The target is a YHS domain-containing protein from Bacteroidota, or possibly one domain of it. The binding site combines a leucine-rich helix near its N-terminus with a neighbouring loop and strand that carry several lysines.

Target sequence: MKNLLYVALFLLSTQSFAQNSDFYTEKGYAVMGYDVVAYFDNHAVAGNKAKYSYKYDGVLFAFSTTENLNKFKADPKQYLPQYGGHCSYAMATKGSKVSPDPEVFEIRDGKLHLFHRKKGLENWLEEGPEKLRDQADKNWAKLTKKE

The starting design is a helical minibinder of 94 residues: QSLIEIQKEDVEENRERVKREFPEIFPQFDKLARAVLAHIDEISNESFLRMFEAYLDLKEAEDPSPEMYEEFEREVENNEEFKELVERVIRALQ

Here is the predicted structure of the unmutated complex.
């Protein structure tokens, strides 16, 4: 019993984390373990954490296929969600880190945007997504910059 | 890349960090790390994932409940593959 828990804690506590990571994570996984490459094929699908995980910049990503895992490994920056995966609408309007619903997204100008709920995506589209993106970009830069 | 492969990389990186930053405890850490790395491929990724997720629930909680600690202990205690790993690790350490 004592040795069993000791070895488990030894093994599991060796996890290296990005202490200053700006990604929204849950159980160490970005985007709640959804396949970030699949969004670019218009699919919101959970990855297979056991088979197709990959650590990037101290954060875990899960993929639904070997192909998508390999695509991410070859060029991670192409597939990373904007604003660490936090809600794009809240980032634009409030400058706040708000958790995403991984089922609510849009690809715009080759970039993945996530939203807290469908209403946030609706407002984003109605109010002018290019303008809001410019505002979200400014707010994100202020929030993640350390002086 | 499988979850076990990621875990092996984490152990190795932490081993190098401990060697650099805490040389006085490194020999004991290294002995345990080597024993674990020698046998970790003997457990399945799915079995490891169950323990891994239970651990992360504890680590991500600001104030883990007693029930969360009990869940982690159950996932470890009910993991027959991990129990075999631990027996082999203990034998390797004497």
């Amino acid at each position: 019993m004592k040795n069993l828990l000791y070895v488990a804690l030894f093994l599991l506590s060796t996890q290296s984390f990005a202490q200053n990571s700006d990604f929204y994570t849950e159980k160490g996984y970005a985007v709640m373990g959804y396949d970030v490459v699949a969004y670019f094929d218009n699919h919101a699908v959970a990855g297979n954490k056991a088979k197709y995980s990959y650590k990037y910049d101290g954060v875990l990503f899960a993929f639904s296929t070997t192909e998508n895992l390999n695509k991410f490994k070859a060029d991670p920056k192409q597939y990373l969600p904007q604003y660490g995966g936090h809600c794009s609408y809240a980032m634009a309007t409030k400058g706040s880190k708000v958790s995403p619903d991984p089922e609510v997204f849009e690809i715009r100008d080759g970039k993945l945007h996530l939203f807290h709920r469908k209403k946030g995506l609706e407002n984003w589209l109605e109010e002018g997504p290019e303008k809001l993106r410019d505002q979200a970009d400014k707010n994100w830069a202020k929030l993640t910059k350390k002086e | 890349q499988s979850l076990i492969e990621i875990q092996k990389e984490d152990v190795e990186e932490n081993r190098e960090r401990v060697k650099r930053e805490f040389p006085e405890i490194f020999p004991q850490f290294d002995k345990l790390a080597r024993a674990v790395l020698a046998h970790i491929d003997e457990i399945s990724n799915e079995s490891f994932l169950r323990m891994f997720e239970a651990y992360l629930d504890l680590k991500e909680a600001e104030d883990p409940s007693p029930e969360m600690y009990e869940e982690f202990e159950r996932e470890v205690e009910n993991n027959e593959e991990f129990k075999e790993l631990v027996e082999r690790v203990i034998r390797a350490l004497q």

Each new design mutates the parent, meaning the best design so far, and is compared with it. Every structure and every verdict on binding here comes from prediction, and none has been measured.

The first design is Phe72Tyr, in the binder's fourth helix, where the phenylalanine rests against target Leu9 and Leu12. The mutation is predicted to be neutral, and the parent stays. Tyrosine keeps both contacts, reaches target Leu5 and Ala8, and hydrogen bonds to the Ala8 backbone. There seems to be room for a hydroxyl, but little to gain from it.

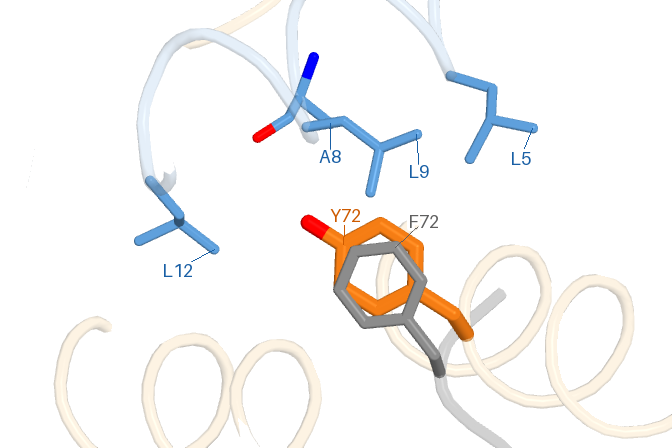
Phe72Tyr beside target Leu5, Ala8, Leu9 and Leu12, with the old side chain in gray, the new one in orange and target residues in blue. Throughout, dashed lines are the polar contacts of just the one model drawn; the text follows the consensus of the predictions, so the two can differ.

Leu32Ile changes a residue in the binder's second helix that lies against target Tyr6 and Phe10. The modelled interface is about as good as before, so the mutation is not kept. Isoleucine holds on to Phe10 and loses Tyr6, which suggests that the Tyr6 contact is dispensable.

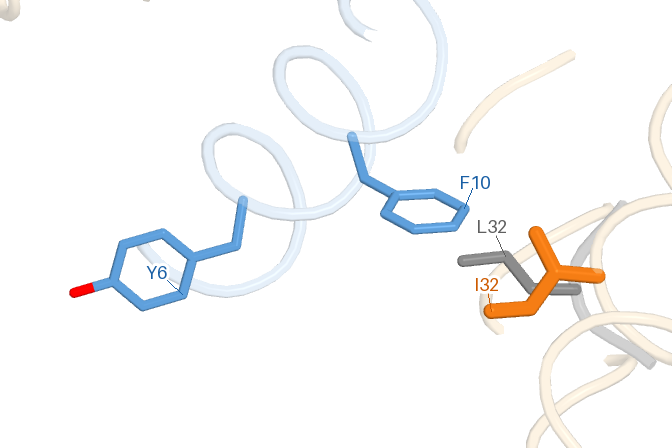
Leu32Ile with target Tyr6 and Phe10.

The next design combines Asp57Glu, Glu60Lys and Phe72Met. In the binder's third helix, Asp57 forms a salt bridge with target Lys27, while Glu60 touches that lysine and hydrogen bonds to the backbone of Lys27 and Gly28. Phe72 sits on target Leu9 and Leu12. Together the mutations are predicted to be neutral, and none is retained. Glu57 only grazes Lys27, Lys60 finds no lasting partner, and Met72 moves to target Leu5. The lost contacts may be minor, though a new hydrogen bond from binder Asp10 to target Ser16 could be compensating.

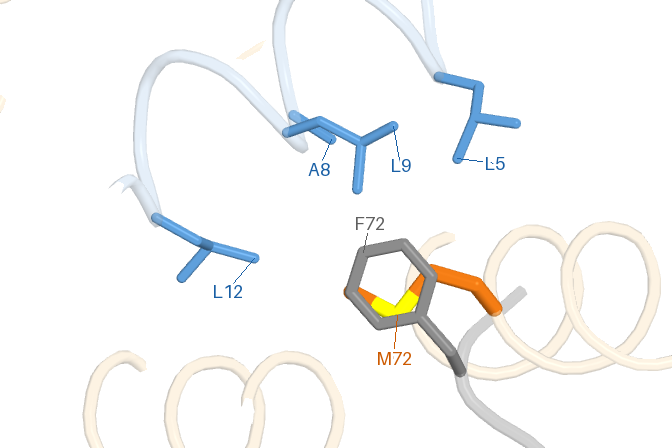
Phe72Met with target Leu5, Ala8, Leu9 and Leu12.

Gln1Leu alters the binder's N-terminal residue, whose backbone hydrogen bonds to that of target Ser53. This mutation is expected to hurt, and it is dropped. The binder can no longer be placed on the target with confidence. Leucine has the same backbone groups, so the old contact does not explain the loss; perhaps this end of the chain prefers a polar side chain.

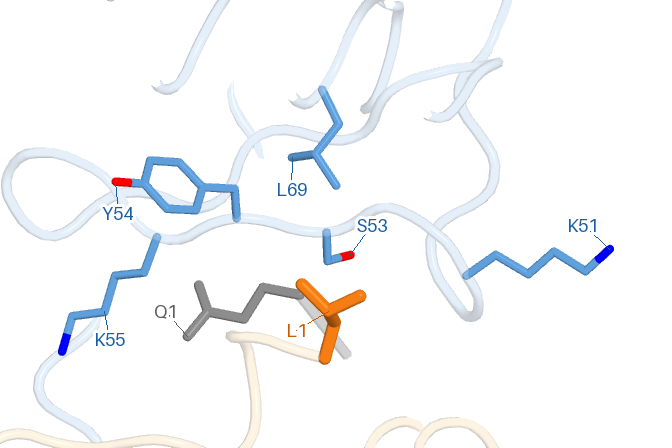
Gln1Leu with target Lys51, Ser53, Tyr54, Lys55 and Leu69.

Glu73Gln removes a charge from the binder's fourth helix, where the glutamate leans on target Leu5. The modelled interface neither improves nor deteriorates, and the parent stands. Glutamine makes the same contact, as one might expect when a similarly shaped side chain meets an uncharged partner.

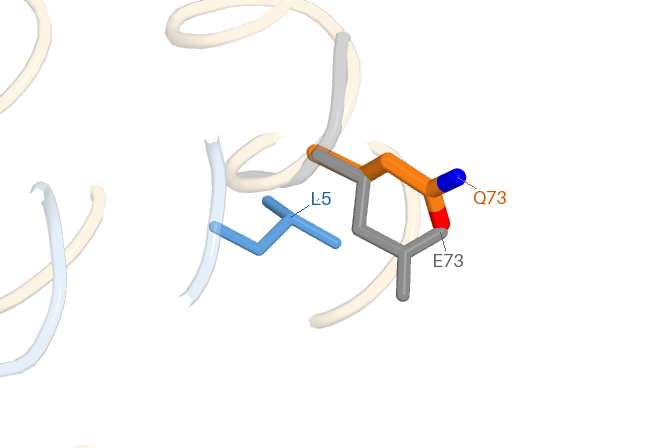
Glu73Gln with target Leu5.

Gln7Phe, Leu32Val and Glu46Leu arrive together. Gln7, in the binder's first helix, lies against target Leu11 and hydrogen bonds to its backbone and to target Thr14 and Gln15. Binder Leu32 touches target Tyr6 and Phe10, and binder Glu46, in the third helix, touches target Ala50. The trio is predicted to be neutral and is set aside. Phe7 lies on Leu11 and Gln15, Val32 keeps only Phe10, and Leu46 scarcely reaches Ala50. A flat result like this can hide opposing effects.

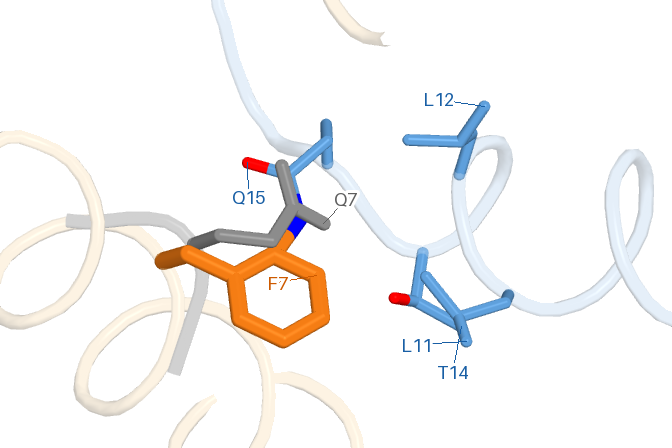
Gln7Phe, as part of the triple mutant, with target Leu11, Leu12, Thr14 and Gln15.

Gln7Phe is then tried alone, again replacing the glutamine that hydrogen bonds to target Leu11, Thr14 and Gln15. The modelled interface improves, and this design becomes the parent. The ring gives up those bonds and settles against Leu11 and Gln15. Covering nonpolar surface is probably worth more here than hydrogen bonds that water can also supply. By implication, Leu32Val, Glu46Leu or the pair cancelled the gain in the previous design.

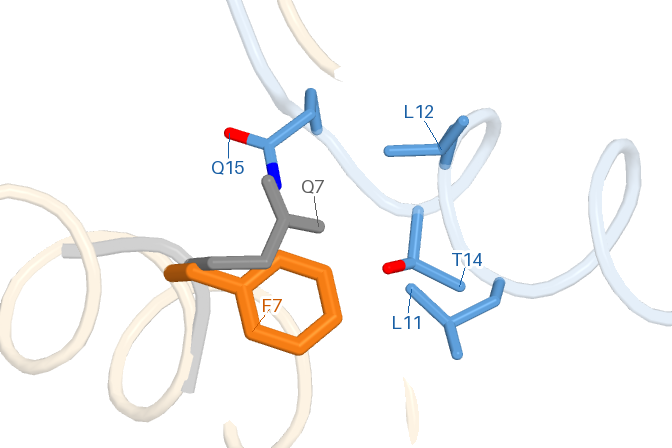
Gln7Phe with target Leu11, Leu12, Thr14 and Gln15.

Phe72Tyr returns on the new parent, where the phenylalanine contacts target Leu5, Ala8, Leu9 and Leu12. It is expected neither to help nor to hurt, and is not adopted. This time tyrosine touches target Val7 and hydrogen bonds to the backbone of target Tyr6, while binder Phe7 loses target Gln15. The contacts seem to be exchanged for others of similar value.

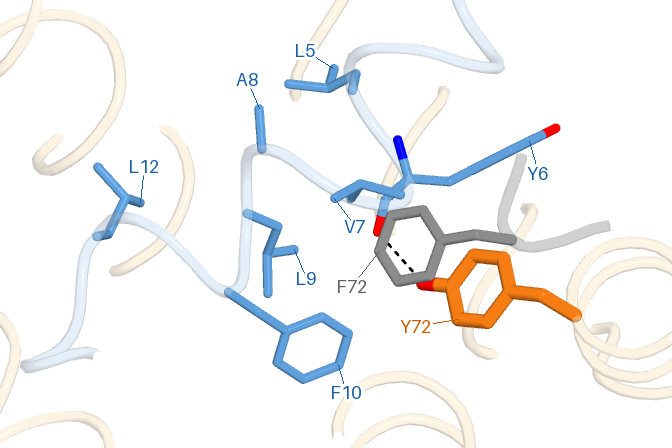
Phe72Tyr with target Leu5, Tyr6, Val7, Ala8, Leu9, Phe10 and Leu12.

Leu49Arg falls in the binder's third helix, where the leucine presses against target Lys49. It is predicted to be strongly deleterious and is discarded. No reliable binding arrangement emerges. Leucine can lie along the hydrocarbon stem of a lysine, whereas arginine probably spoils that fit and brings two positive charges together.

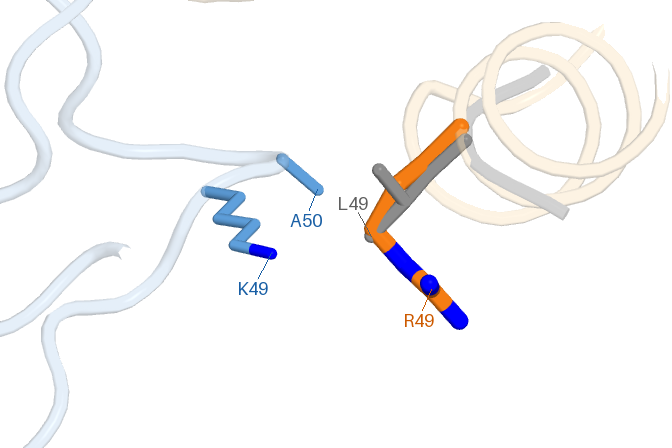
Leu49Arg with target Lys49 and Ala50.

Another design joins Ile6Val, Val11Leu and Tyr69Phe. In the binder's first helix, Ile6 contacts target Ser53, Tyr54, Lys55 and Leu60, and Val11 just brushes target Thr14. Binder Tyr69, in the fourth helix, has no consistent contact with the target. The combination is predicted to be beneficial, and all three mutations pass into the parent. Val6 touches only Ser53, Leu11 rests on Thr14, and Phe69 stays clear of the target. Binder Leu3 also gains contact with target Ala50, and binder Asp10 with target Ser16 and Phe17. The first helix may be seated better, but no single mutation can be credited.

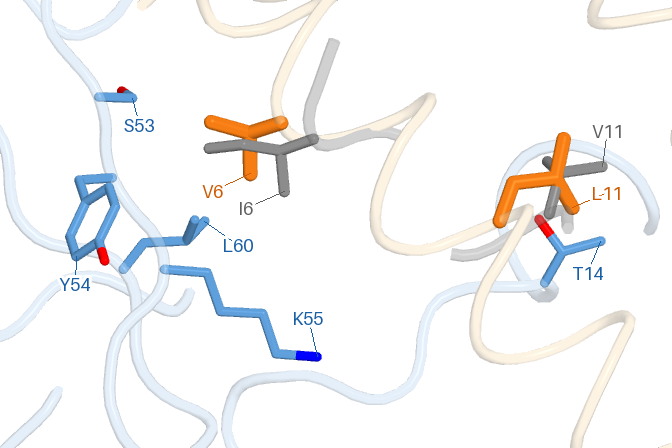
Ile6Val and Val11Leu with target Thr14, Ser53, Tyr54, Lys55 and Leu60.

Glu53Lys reverses a charge in the binder's third helix, where the glutamate touches target Lys27 and forms a salt bridge with target Lys49. The modelled interface deteriorates sharply, and the glutamate stays. The new lysine makes no stable contact, and binder Phe52 and Leu11 lose target Gln15 and Thr14, respectively. The cause could be the missing salt bridge, repulsion from the two target lysines, or both.

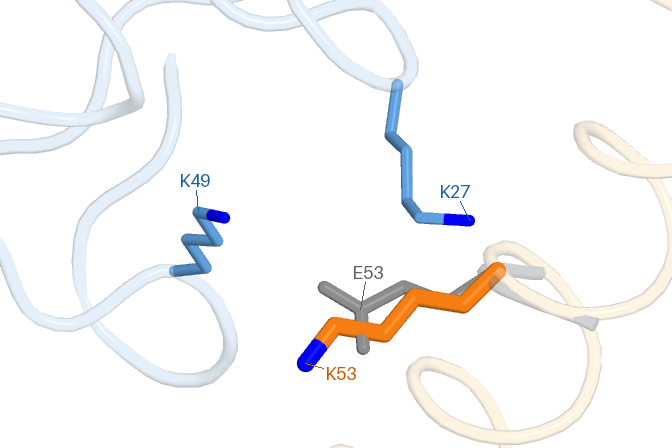
Glu53Lys with target Lys27 and Lys49.

Phe72Tyr is tested in this background too, with the phenylalanine still on target Leu5, Ala8, Leu9 and Leu12. The prediction is neutral, leaving the parent unchanged. The binder shifts, and tyrosine meets target Tyr6 and Val7, hydrogen bonding to the Tyr6 backbone. Across different parents, the extra hydroxyl has brought no clear advantage.

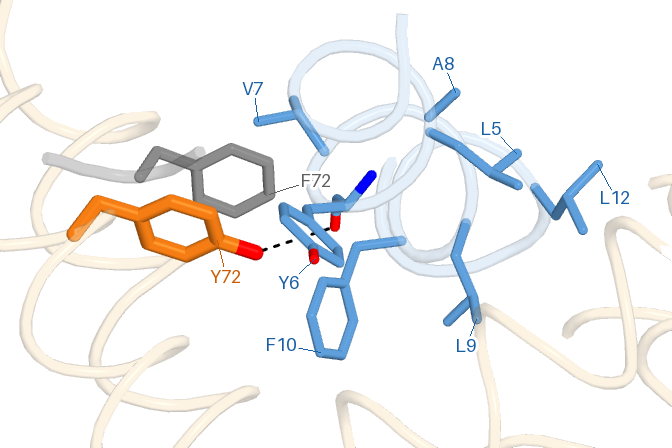
Phe72Tyr in the updated parent, with target Leu5, Tyr6, Val7, Ala8, Leu9, Phe10 and Leu12.

Glu53Ala trims the binder glutamate that contacts target Lys27 and pairs with target Lys49 down to a methyl group. It is expected to hurt badly and is not carried forward. Alanine has no steady hold on either lysine, and binder Phe52 again loses target Gln15. Because alanine adds no positive charge, repulsion cannot account for both results at this position. The glutamate itself appears to matter, most likely through its salt bridge.

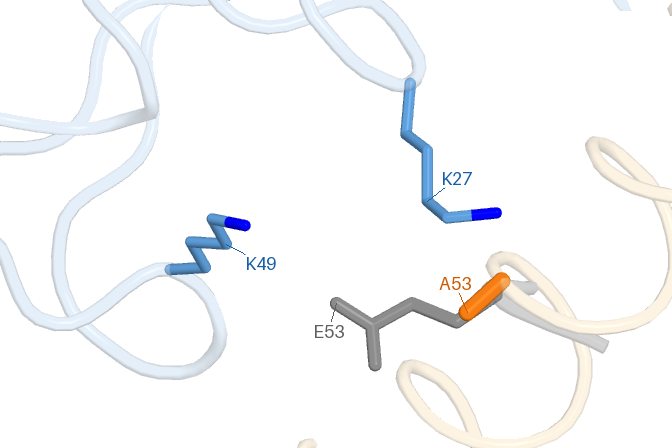
Glu53Ala with target Lys27 and Lys49.

One turn further along the same binder helix, Leu56Tyr replaces a leucine that touches target Lys27. The mutation is expected to help, and it joins the parent. Tyrosine covers both Lys27 and Gly28, plausibly because a flat ring suits a lysine stem and the exposed backbone of a glycine. The binder also shifts: its Phe72 gains target Tyr6 and its Val86 gains target Leu5, while its first helix loses some contacts around target Thr14 to Ser16. The benefit may therefore not be purely local.

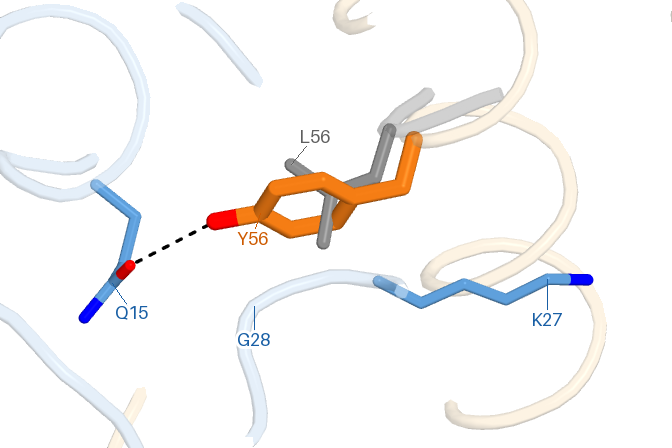
Leu56Tyr with target Gln15, Lys27 and Gly28.

Glu13Arg, Asn14Ser and Tyr56Leu make up the next design. In the binder's first helix, Glu13 forms a salt bridge with target Lys55, and Asn14 touches target Leu12 and Thr14, hydrogen bonding to the Leu12 backbone. Binder Tyr56 lies over target Lys27 and Gly28. The modelled interface deteriorates, so the parent is retained. In a shifted arrangement, Arg13 has no regular partner, Ser14 bonds to the Thr14 backbone, and Leu56 touches Lys27 and target Phe17. Undoing the tyrosine probably contributes, and losing the salt bridge may too, but this design cannot separate them.

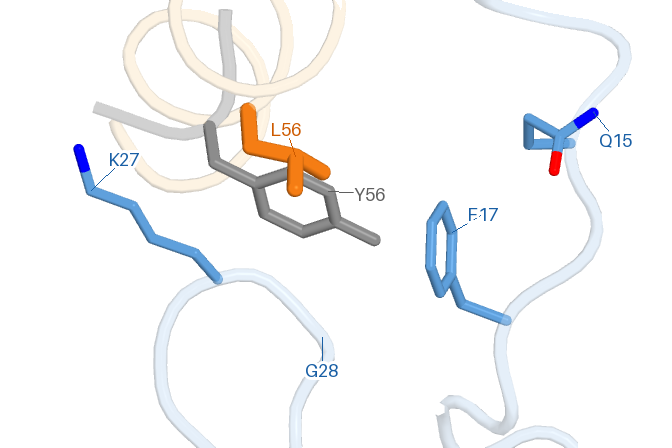
Tyr56Leu with target Gln15, Phe17, Lys27 and Gly28.

Gln1Glu revisits the binder's N-terminus and its backbone hydrogen bond to target Ser53. It is predicted to be neutral, and glutamine remains. Glutamate preserves the bond, consistent with a preference for polar residues here. The binder shifts, regaining contacts with target Thr14 to Ser16 and giving up those of its Phe72 with target Tyr6 and its Val86 with target Leu5. The target helix seems able to sit in more than one comparable way.

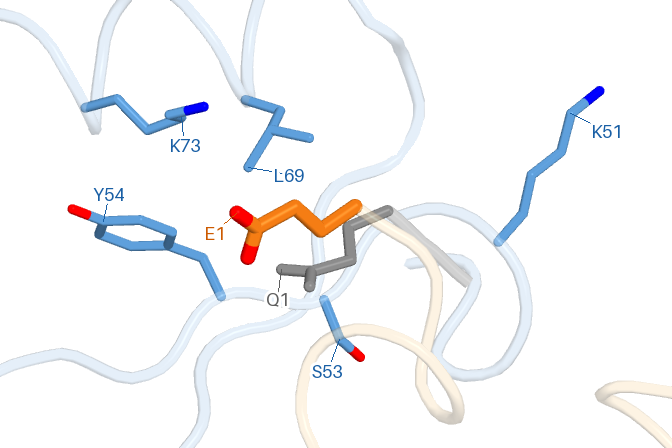
Gln1Glu with target Lys51, Ser53, Tyr54, Leu69 and Lys73.

Leu11Thr, Glu60His and Phe82Asn span three binder helices. Leu11 touches target Leu12, Glu60 hydrogen bonds to the backbone of target Lys27, and Phe82, in the fifth helix, lies on target Leu9 and Phe10. The set is predicted to be highly deleterious and is abandoned. It yields no trustworthy placement of the binder. Making two hydrophobic contacts polar is a plausible cause, especially as Glu60 was replaced earlier without overall harm, but none of these mutations is tested alone.

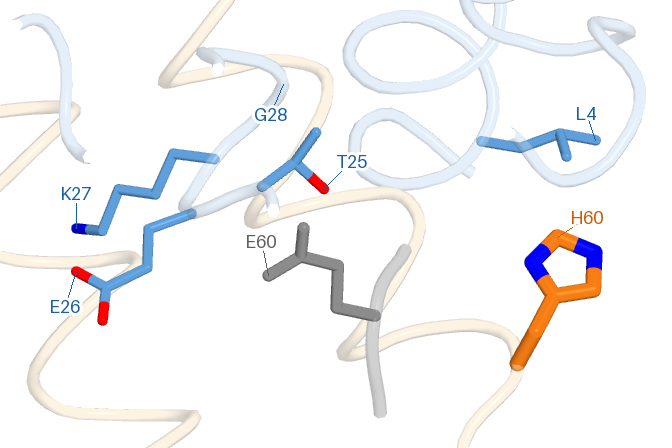
Glu60His, with the variant laid onto the parent's pose, beside target Leu4, Thr25, Glu26, Lys27 and Gly28.

The best design overall carries Ile6Val, Gln7Phe, Val11Leu, Leu56Tyr and Tyr69Phe. Its interface is predicted with confidence and is far better in the model than the starting one.

Final sequence: QSLIEVFKEDLEENRERVKREFPEIFPQFDKLARAVLAHIDEISNESFLRMFEAYYDLKEAEDPSPEMFEEFEREVENNEEFKELVERVIRALQ

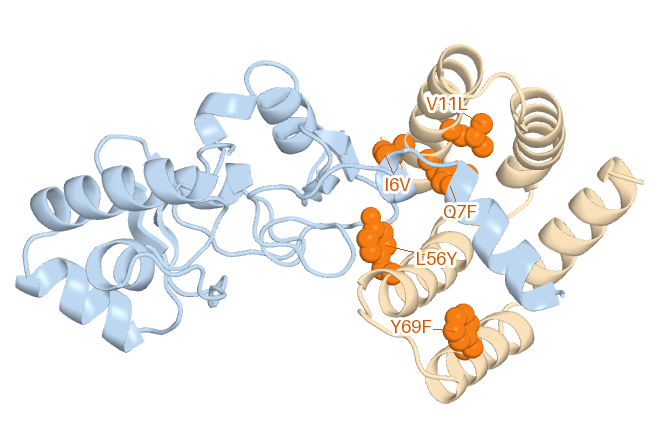
The final complex, with the target in pale blue, the binder in pale orange and side chains that differ from the start as orange spheres.

For this target, the predictions favor a hydrophobic cradle around its N-terminal helix. In the final model, binder Phe29, Leu32, Val36, Phe48, Phe52, Tyr55, Phe72, Phe82 and Val86 help enclose the stretch from target Leu5 to Leu12, though the exact pairings vary and many of these positions are untested. Phenylalanine is favored over glutamine at binder position 7, where it ends up against target Ser13. Positions 32 and 72 tolerate similar side chains without gain, and positions 11 and 82 are probably best kept hydrophobic.

Against the target's lysines, the predictions favor binder Leu49 on Lys49, Glu53 between Lys49 and Lys27, and Tyr56 over Lys27 and Gly28. Binder Asp10 and Glu13 pair with target Lys55, though their individual worth is unknown, and the acids at binder positions 57, 60 and 73 look more replaceable. The clearest things to avoid in the binder are arginine at position 49, leucine in place of the polar residue at position 1, and loss of the glutamate at position 53.